# Minibinder design against the FAD-binding domain of UDP-N-acetylenolpyruvoylglucosamine reductase

The target is the FAD-binding PCMH-type domain of UDP-N-acetylenolpyruvoylglucosamine reductase from Phenylobacterium zucineum.

Target sequence: RVGGPADVIFLPEDEDDLAAFLKALPAEVPVTVLGVGSNTLVRDGGVDGVVIRLGKAFAKVEPRGEGRLYAGAAALDAVVAREAGKAGIAGLEFYRGVPGTIGGALVMNAGCYGAETKDVLVEAYALTRAGERLTLSNADLGYSYRKSARAAAEPLIFLGALFEGRPDDPAAIEARMAEITERREKTQPI

Starting binder: QVSLFDALQNERQVFTSSQLKGEDPFVPLRVRNPDDDDDANAKMVILPRSNAEELLAEGSVTFEAELLAADDDDDDDLTTVTVTLLKDQVVEIR

The predicted pose of the binder on its target:
Amino acid sequence: RVGGPADVIFLPEDEDDLAAFLKALPAEVPVTVLGVGSNTLVRDGGVDGVVIRLGKAFAKVEPRGEGRLYAGAAALDAVVAREAGKAGIAGLEFYRGVPGTIGGALVMNAGCYGAETKDVLVEAYALTRAGERLTLSNADLGYSYRKSARAAAEPLIFLGALFEGRPDDPAAIEARMAEITERREKTQPI
Amino acid sequence: QVSLFDALQNERQVFTSSQLKGEDPFVPLRVRNPDDDDDANAKMVILPRSNAEELLAEGSVTFEAELLAADDDDDDDLTTVTVTLLKDQVVEIR
Repeated sequence: RVGGPADVIFLPEDEDDLAAFLKALPAEVPVTVLGVGSNTLVRDGGVDGVVIRLGKAFAKVEPRGEGRLYAGAAALDAVVAREAGKAGIAGLEFYRGVPGTIGGALVMNAGCYGAETKDVLVEAYALTRAGERLTLSNADLGYSYRKSARAAAEPLIFLGALFEGRPDDPAAIEARMAEITERREKTQPI
Repeated sequence: QVSLFDALQNERQVFTSSQLKGEDPFVPLRVRNPDDDDDANAKMVILPRSNAEELLAEGSVTFEAELLAADDDDDDDLTTVTVTLLKDQVVEIR
């Protein structure tokens, strides 16, 4: 259960809109960023702040050729796994077993069943709190088990990421995802 | 048109891209309920700097606000209203 709503909500149309808003917003105003379909976290007795709700423009999943796939930070991990499989991109099946969004996965180096975000990430895209764009390589994120040293060092607002897998038969990929689904139901039941 | 505080009693200020004004930085304000002497119940509002400057110079500012009911998470239910903010309603300028 959540308390009362935020006083101000911002609904960015796209990444440029979000960057412009952050540049216009004084740095001392707190910002909380929420993804697609998330309920607003309500704060009891909270201080002034802006909730930014990322909509569908931040949840796109787009094959980019050559075994590469772009996913917005608000895209669900499971959706990324599904779309990668449909595009014949192997290596992203593990996201079927990872709850949450790509933005969360980028922060935590999320993974399961012997694979993790570090294994497939080419680069991540983010804004600083000041609204300045960053392109962060895999190495820049400073990954270790369930941690990004870079994301821990300062607040970032992830926009999305470019992933790379291997070409493979979509049917083989689907079989591996079905196997992951079976293991999850067996070992991590909800 | 209505006063800004009356509009915010059960609603939240929502910004969309149509309300961004280029390079005009925002100014956060705290706005009190004229019927409530407890400034702890004041609400945060943000305005473009030009609107905040008009408020201070003229004693009031009138503008278009987009509002969402405080208990409504459906972004498609935004209401656009013309609101007026009076300078004596402002508790704090950020």

All structures and binding outcomes here are predictions drawn from modelled interfaces, not measurements.

## 1. F26→Q

Binder F26, in strand 2, rests against target F21, A24 and L25, with a backbone hydrogen bond to A24. The predicted effect of F26→Q is unfavorable for binding. No reliable pose emerges, probably because a polar amide is a poor replacement for the ring on this hydrophobic patch.

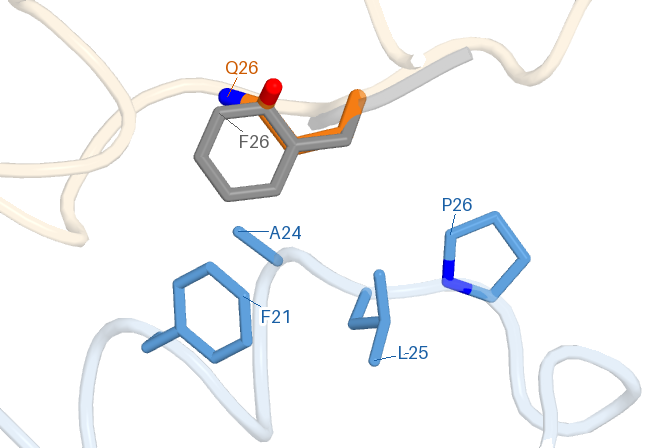
F26→Q laid onto the earlier pose near target F21, A24 and L25, with the old side chain gray, the new one orange and target residues blue. Here and below, any dashes link polar atoms that lie close in one sampled model; a bond that most other predictions lack is treated as absent in the text.

## 2. M44→N

Binder M44, in strand 3, contacts target D7, V8, V29 and G49, and its backbone hydrogen-bonds to D7. After M44→N, predicted affinity is lower. The placement becomes uncertain, suggesting that asparagine is too short and polar for this site.

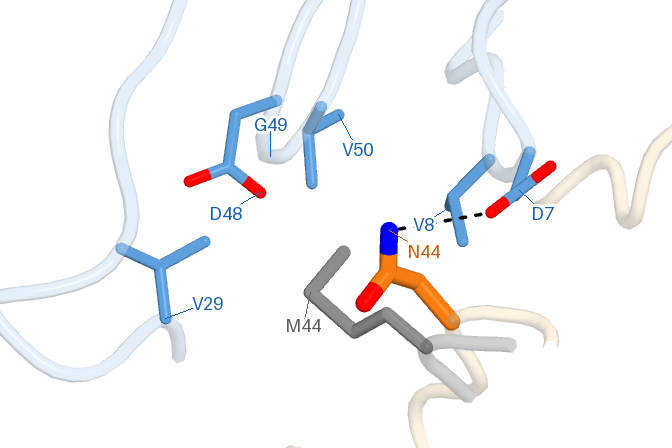
M44→N near target D7, V8, V29 and G49.

## 3. P28→A

Binder P28, in strand 2, lies against target P26 and V29. With P28→A, the binder likely ranks above the starting design, and the substitution is kept. Alanine only grazes those residues, while binder K43 gains contact with target D7. Removing proline may let the strand settle more comfortably.

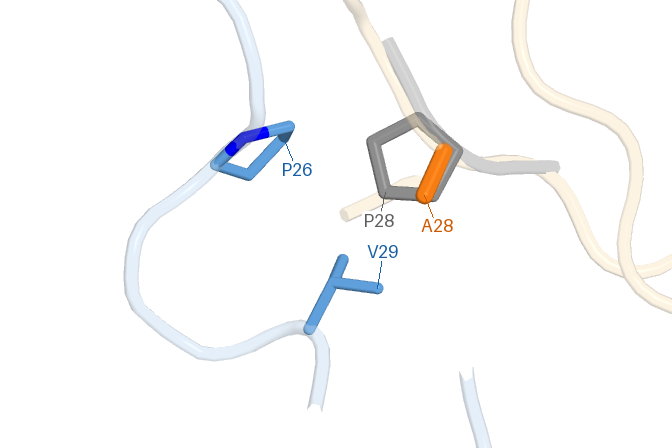
P28→A beside target P26 and V29.

## 4. R12→H

Binder R12, in strand 1, touches target P5, A6 and I9. R12→H is predicted to be roughly neutral for binding and is not adopted. Histidine retains only I9, and the contacts of binder S17 with target E13 and binder K43 with target D7 also lapse. Arginine's reach appears dispensable here.

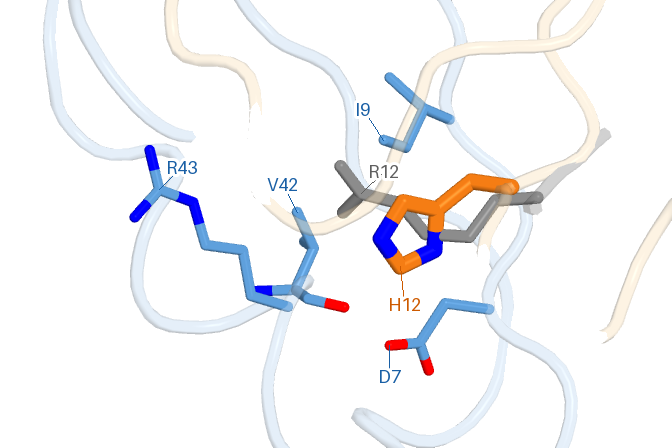
R12→H near target D7 and I9, with the old binder laid onto the new pose.

## 5. Q13→K, S17→R, A28→I

Binder Q13 pairs backbone to backbone with target D7 and I9, loop residue S17 touches target E13, and A28 grazes target P26 and V29. After these substitutions, predicted affinity is far lower. There is no dependable pose to interpret, and no single change can be blamed.

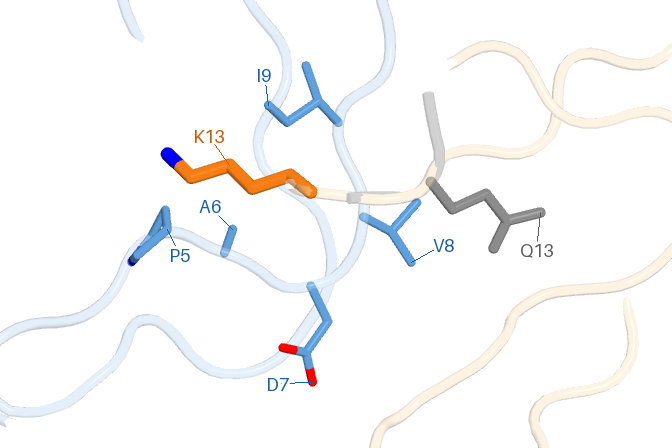
Q13→K laid onto the earlier pose beside target D7, V8 and I9.

## 6. L20→F, M44→I, L78→M

Binder loop residue L20 contacts target F10, D17 and F21. M44 sits against target V8, V29 and G49, and L78, in another loop, meets target L11. With these substitutions, the binder likely ranks below the best design so far. Its pose is uncertain. All three replacements are hydrophobic, so shape may be the problem, though at which position is unclear.

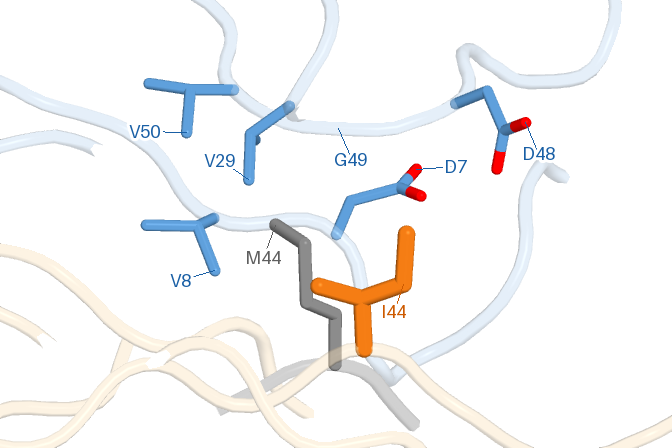
M44→I near target V8, V29 and G49.

## 7. D24→F

Binder D24, in a loop, only brushes target A24. The predicted effect of D24→F is strongly unfavorable for binding, and no convincing pose remains. So faint a contact does not explain the loss; the bulky ring might disturb the loop leading into strand 2.

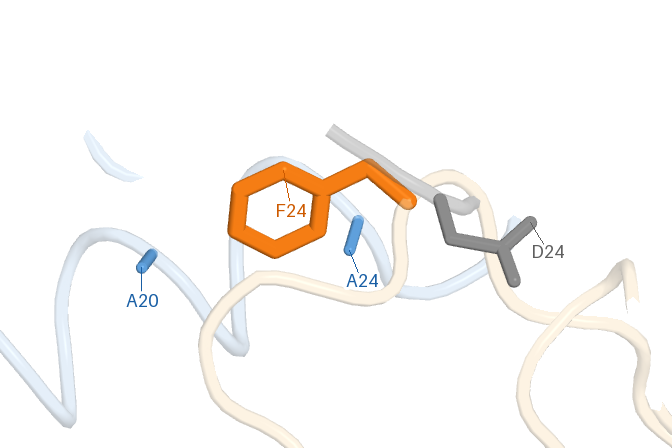
D24→F near target A20 and A24.

## 8. F15→L

Binder F15, in strand 1, nestles against target V8, F10 and F21 while its backbone pairs with I9 and L11. After F15→L, predicted affinity is higher, making this the best design so far. Leucine preserves all these contacts. The smaller side chain may fit more easily between the paired strands and the helix carrying target F21.

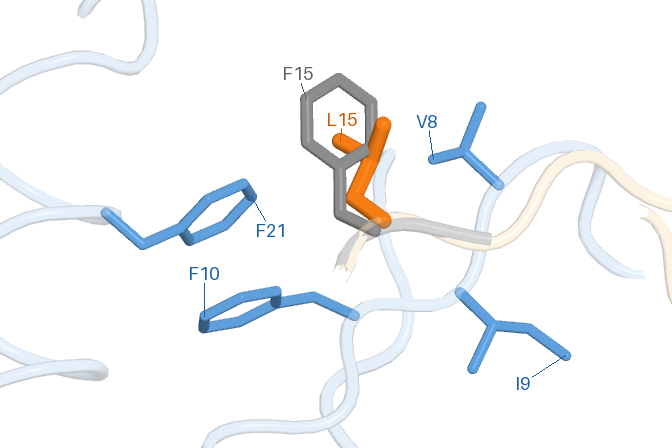
F15→L among target V8, F10 and F21.

## 9. R12→S

Binder R12 now touches only target I9. With R12→S, the binder likely ranks alongside the best design so far, and arginine stays. Serine holds I9 and hydrogen-bonds to the backbone of target A6. Binder K43 gains a salt bridge to target D7, and binder A70 meets target P5. These additions bring no clear benefit, and position 12 again looks tolerant.

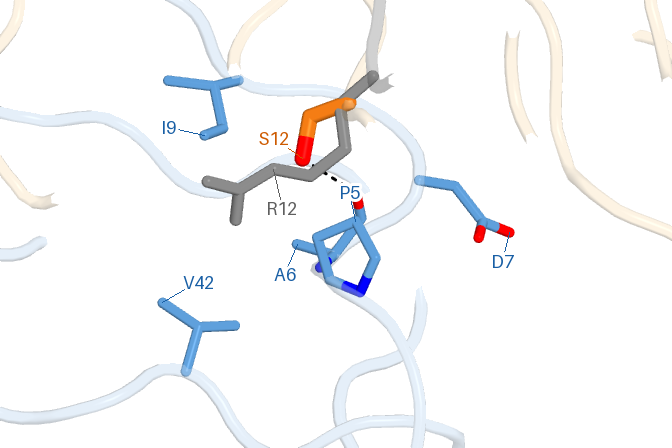
R12→S near target P5, A6, D7 and I9.

## 10. D24→P, N41→F, D75→A

All three binder positions are in loops. D24 and N41 make no lasting target contact, while D75 lies against target L11. Together, the substitutions are predicted to be unfavorable for binding. P24 and F41 remain unengaged, and A75 only skims target L11 and R53. Lost packing or the loss of an acid near R53 could contribute, as could altered loop shapes.

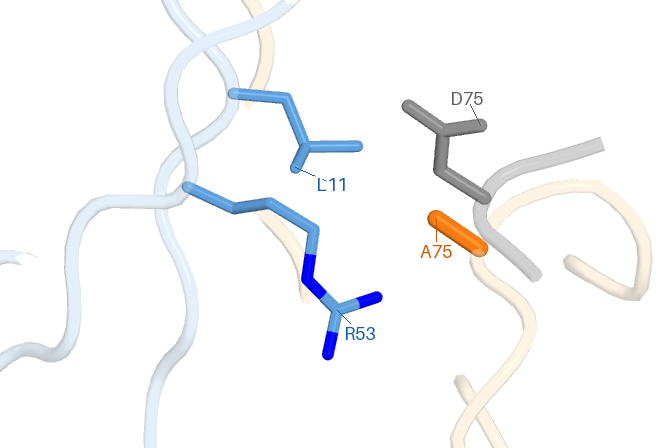
D75→A beside target L11 and R53.

## 11. R30→N, D75→E, L78→M

Binder R30, in strand 2, has no persistent target contact; D75 rests on target L11, and L78 grazes it. After these substitutions, predicted affinity is about the same, and none is kept. E75 maintains the L11 contact, while N30 and M78 are unengaged. Binder K43 gains a salt bridge to target D7, and binder R94 trades packing on target E28 for a bridge to D48. Again, new salt bridges do not guarantee a gain.

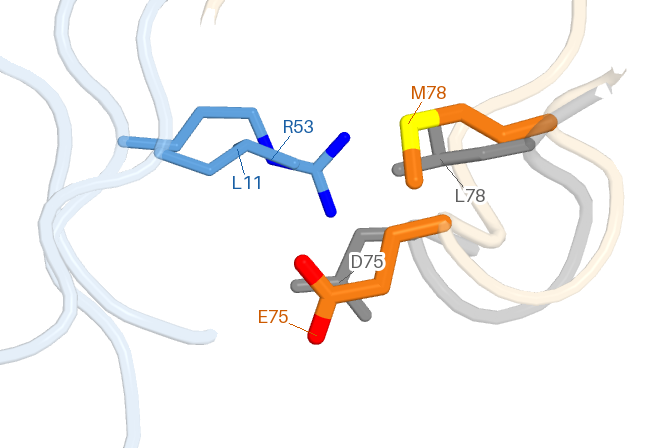
D75→E and L78→M near target L11 and R53.

## 12. R12→K, S17→R, V27→L

Binder R12 touches target I9, S17 hydrogen-bonds to target E13, and V27, in strand 2, brushes target P26. With these substitutions, the binder likely ranks below the best design so far. K12 and L27 keep their predecessors' contacts, while R17 lies along target E13 and D17 and forms a salt bridge to D17. These contacts do not account for the decline.

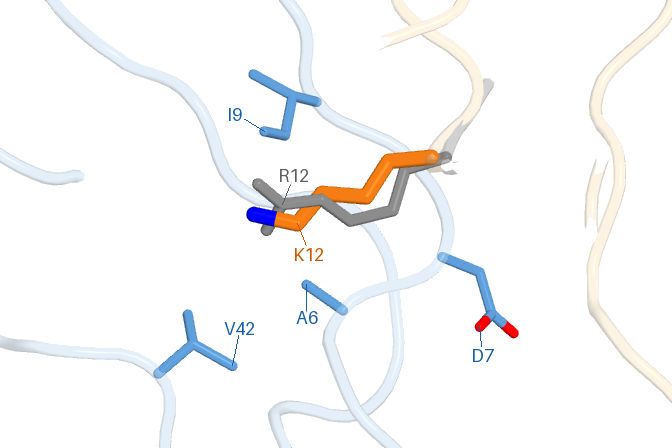
R12→K near target A6, D7 and I9.

## 13. S17→R, L20→V, P25→K

These binder residues share a loop: S17 hydrogen-bonds to target E13, L20 contacts target F10 and F21, and P25 grazes target A24. The predicted effect is favorable for binding, and all three substitutions carry forward.

R17 now forms salt bridges with target E13 and D14 and lies against D17. V20 keeps both aromatic contacts and adds target A20, K25 still only grazes A24, and binder I46 gains target V50. Charge complementarity plausibly helps, but S17→R also appears in designs 5 and 12, so its value may depend on the accompanying changes.

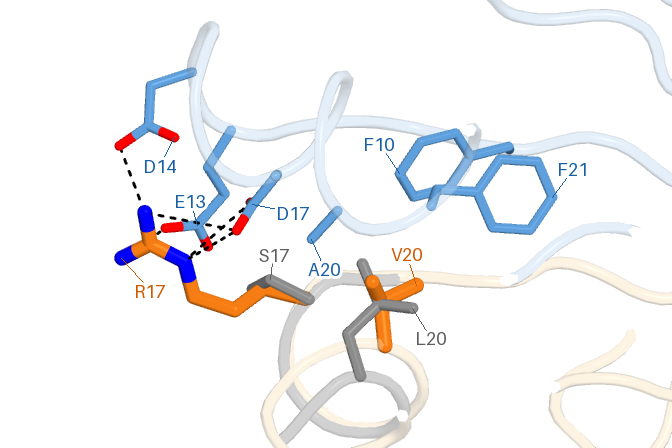
S17→R and L20→V near target F10, E13, D14, D17, A20 and F21.

## 14. R17→M

Binder R17 bridges to target E13 and D14 and rests against E13 and D17. After R17→M, predicted affinity is far lower. Methionine preserves the packing but cannot form salt bridges, and binder I46 loses target V50. This single substitution suggests that positive charge matters here, beyond side-chain length.

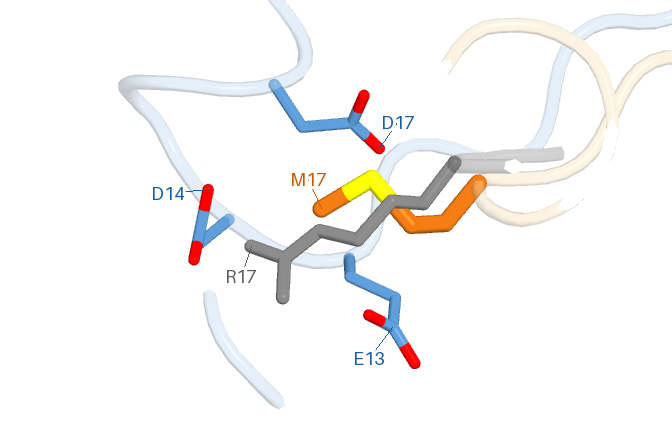
R17→M facing target E13, D14 and D17.

## 15. M44→L, A70→R, R94→I

Binder M44 contacts target V8, V29 and G49, loop residue A70 has no stable partner, and terminal R94 touches target E28. With these substitutions, the binder likely ranks above the best design so far, and all are kept.

L44 gives up V29 but retains V8, G49 and the backbone hydrogen bond to target D7. R70 adds a salt bridge to D7, while I94 skims target P26, E28 and V29. The new charge pair and leucine's fit are both plausible contributors, but neither is tested alone.

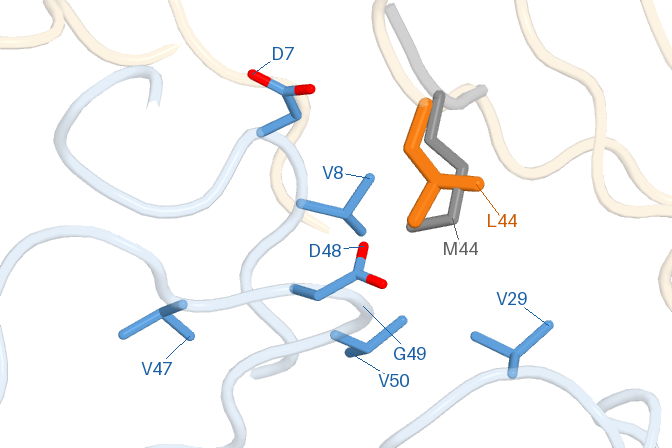
M44→L near target D7, V8, V29 and G49.

## 16. Q13→M, D36→S, L78→T

Binder Q13 pairs through its backbone with target D7 and I9. In the loops, D36 has no regular target contact and L78 brushes target L11. The combination is predicted to be unfavorable for binding and is dropped. M13 preserves the pairing, S36 and T78 are unengaged, and binder L44 gains packing on target D7. These small changes leave the loss unexplained.

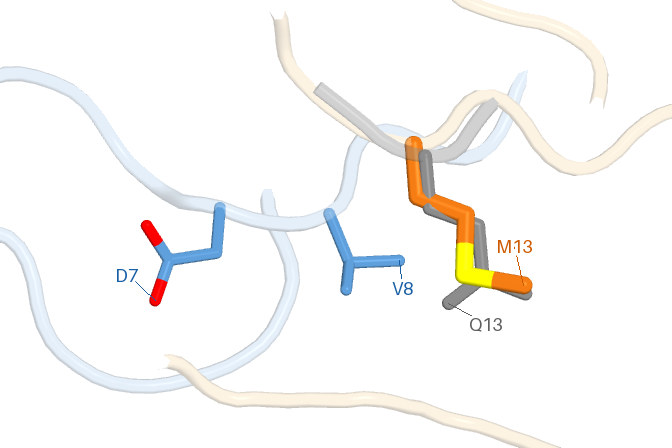
Q13→M beside target D7 and V8.

## The final design and what the target favors

Design 15 is the best overall, with a confidently modelled interface and predicted binding far better than the start. It carries F15→L, S17→R, L20→V, P25→K, P28→A, M44→L, A70→R and R94→I.

Final binder: QVSLFDALQNERQVLTRSQVKGEDKFVALRVRNPDDDDDANAKLVILPRSNAEELLAEGSVTFEAELLARDDDDDDDLTTVTVTLLKDQVVEII

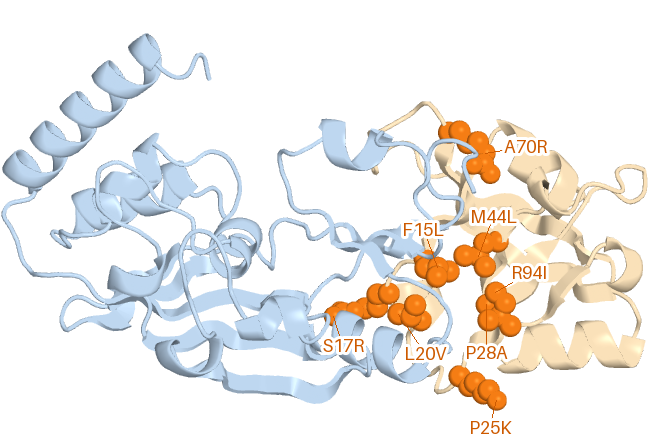
The final complex, with the target pale blue, the binder pale orange and side chains that differ from the start shown as orange spheres.

The predictions favor a binder strand that pairs with target D7, I9 and L11 through the backbones of positions 13 and 15. Around it, binder L15, V20, F26, L44 and I46 cover a hydrophobic surface centered on target V8, F10 and F21. Leucine is preferred to phenylalanine at 15, and alanine to proline at 28.

At the edges, the predictions favor complementary charge, most clearly binder R17 against target E13, D14 and D17. Binder R70 pairs with target D7, and binder D73 and D75 with target R43 and R53, though their individual contributions are untested. Binder position 12 tolerates histidine or serine.

The models argue against polar amides at binder positions 26 and 44, phenylalanine at 24, and replacing the charge at 17 with a hydrophobic side chain.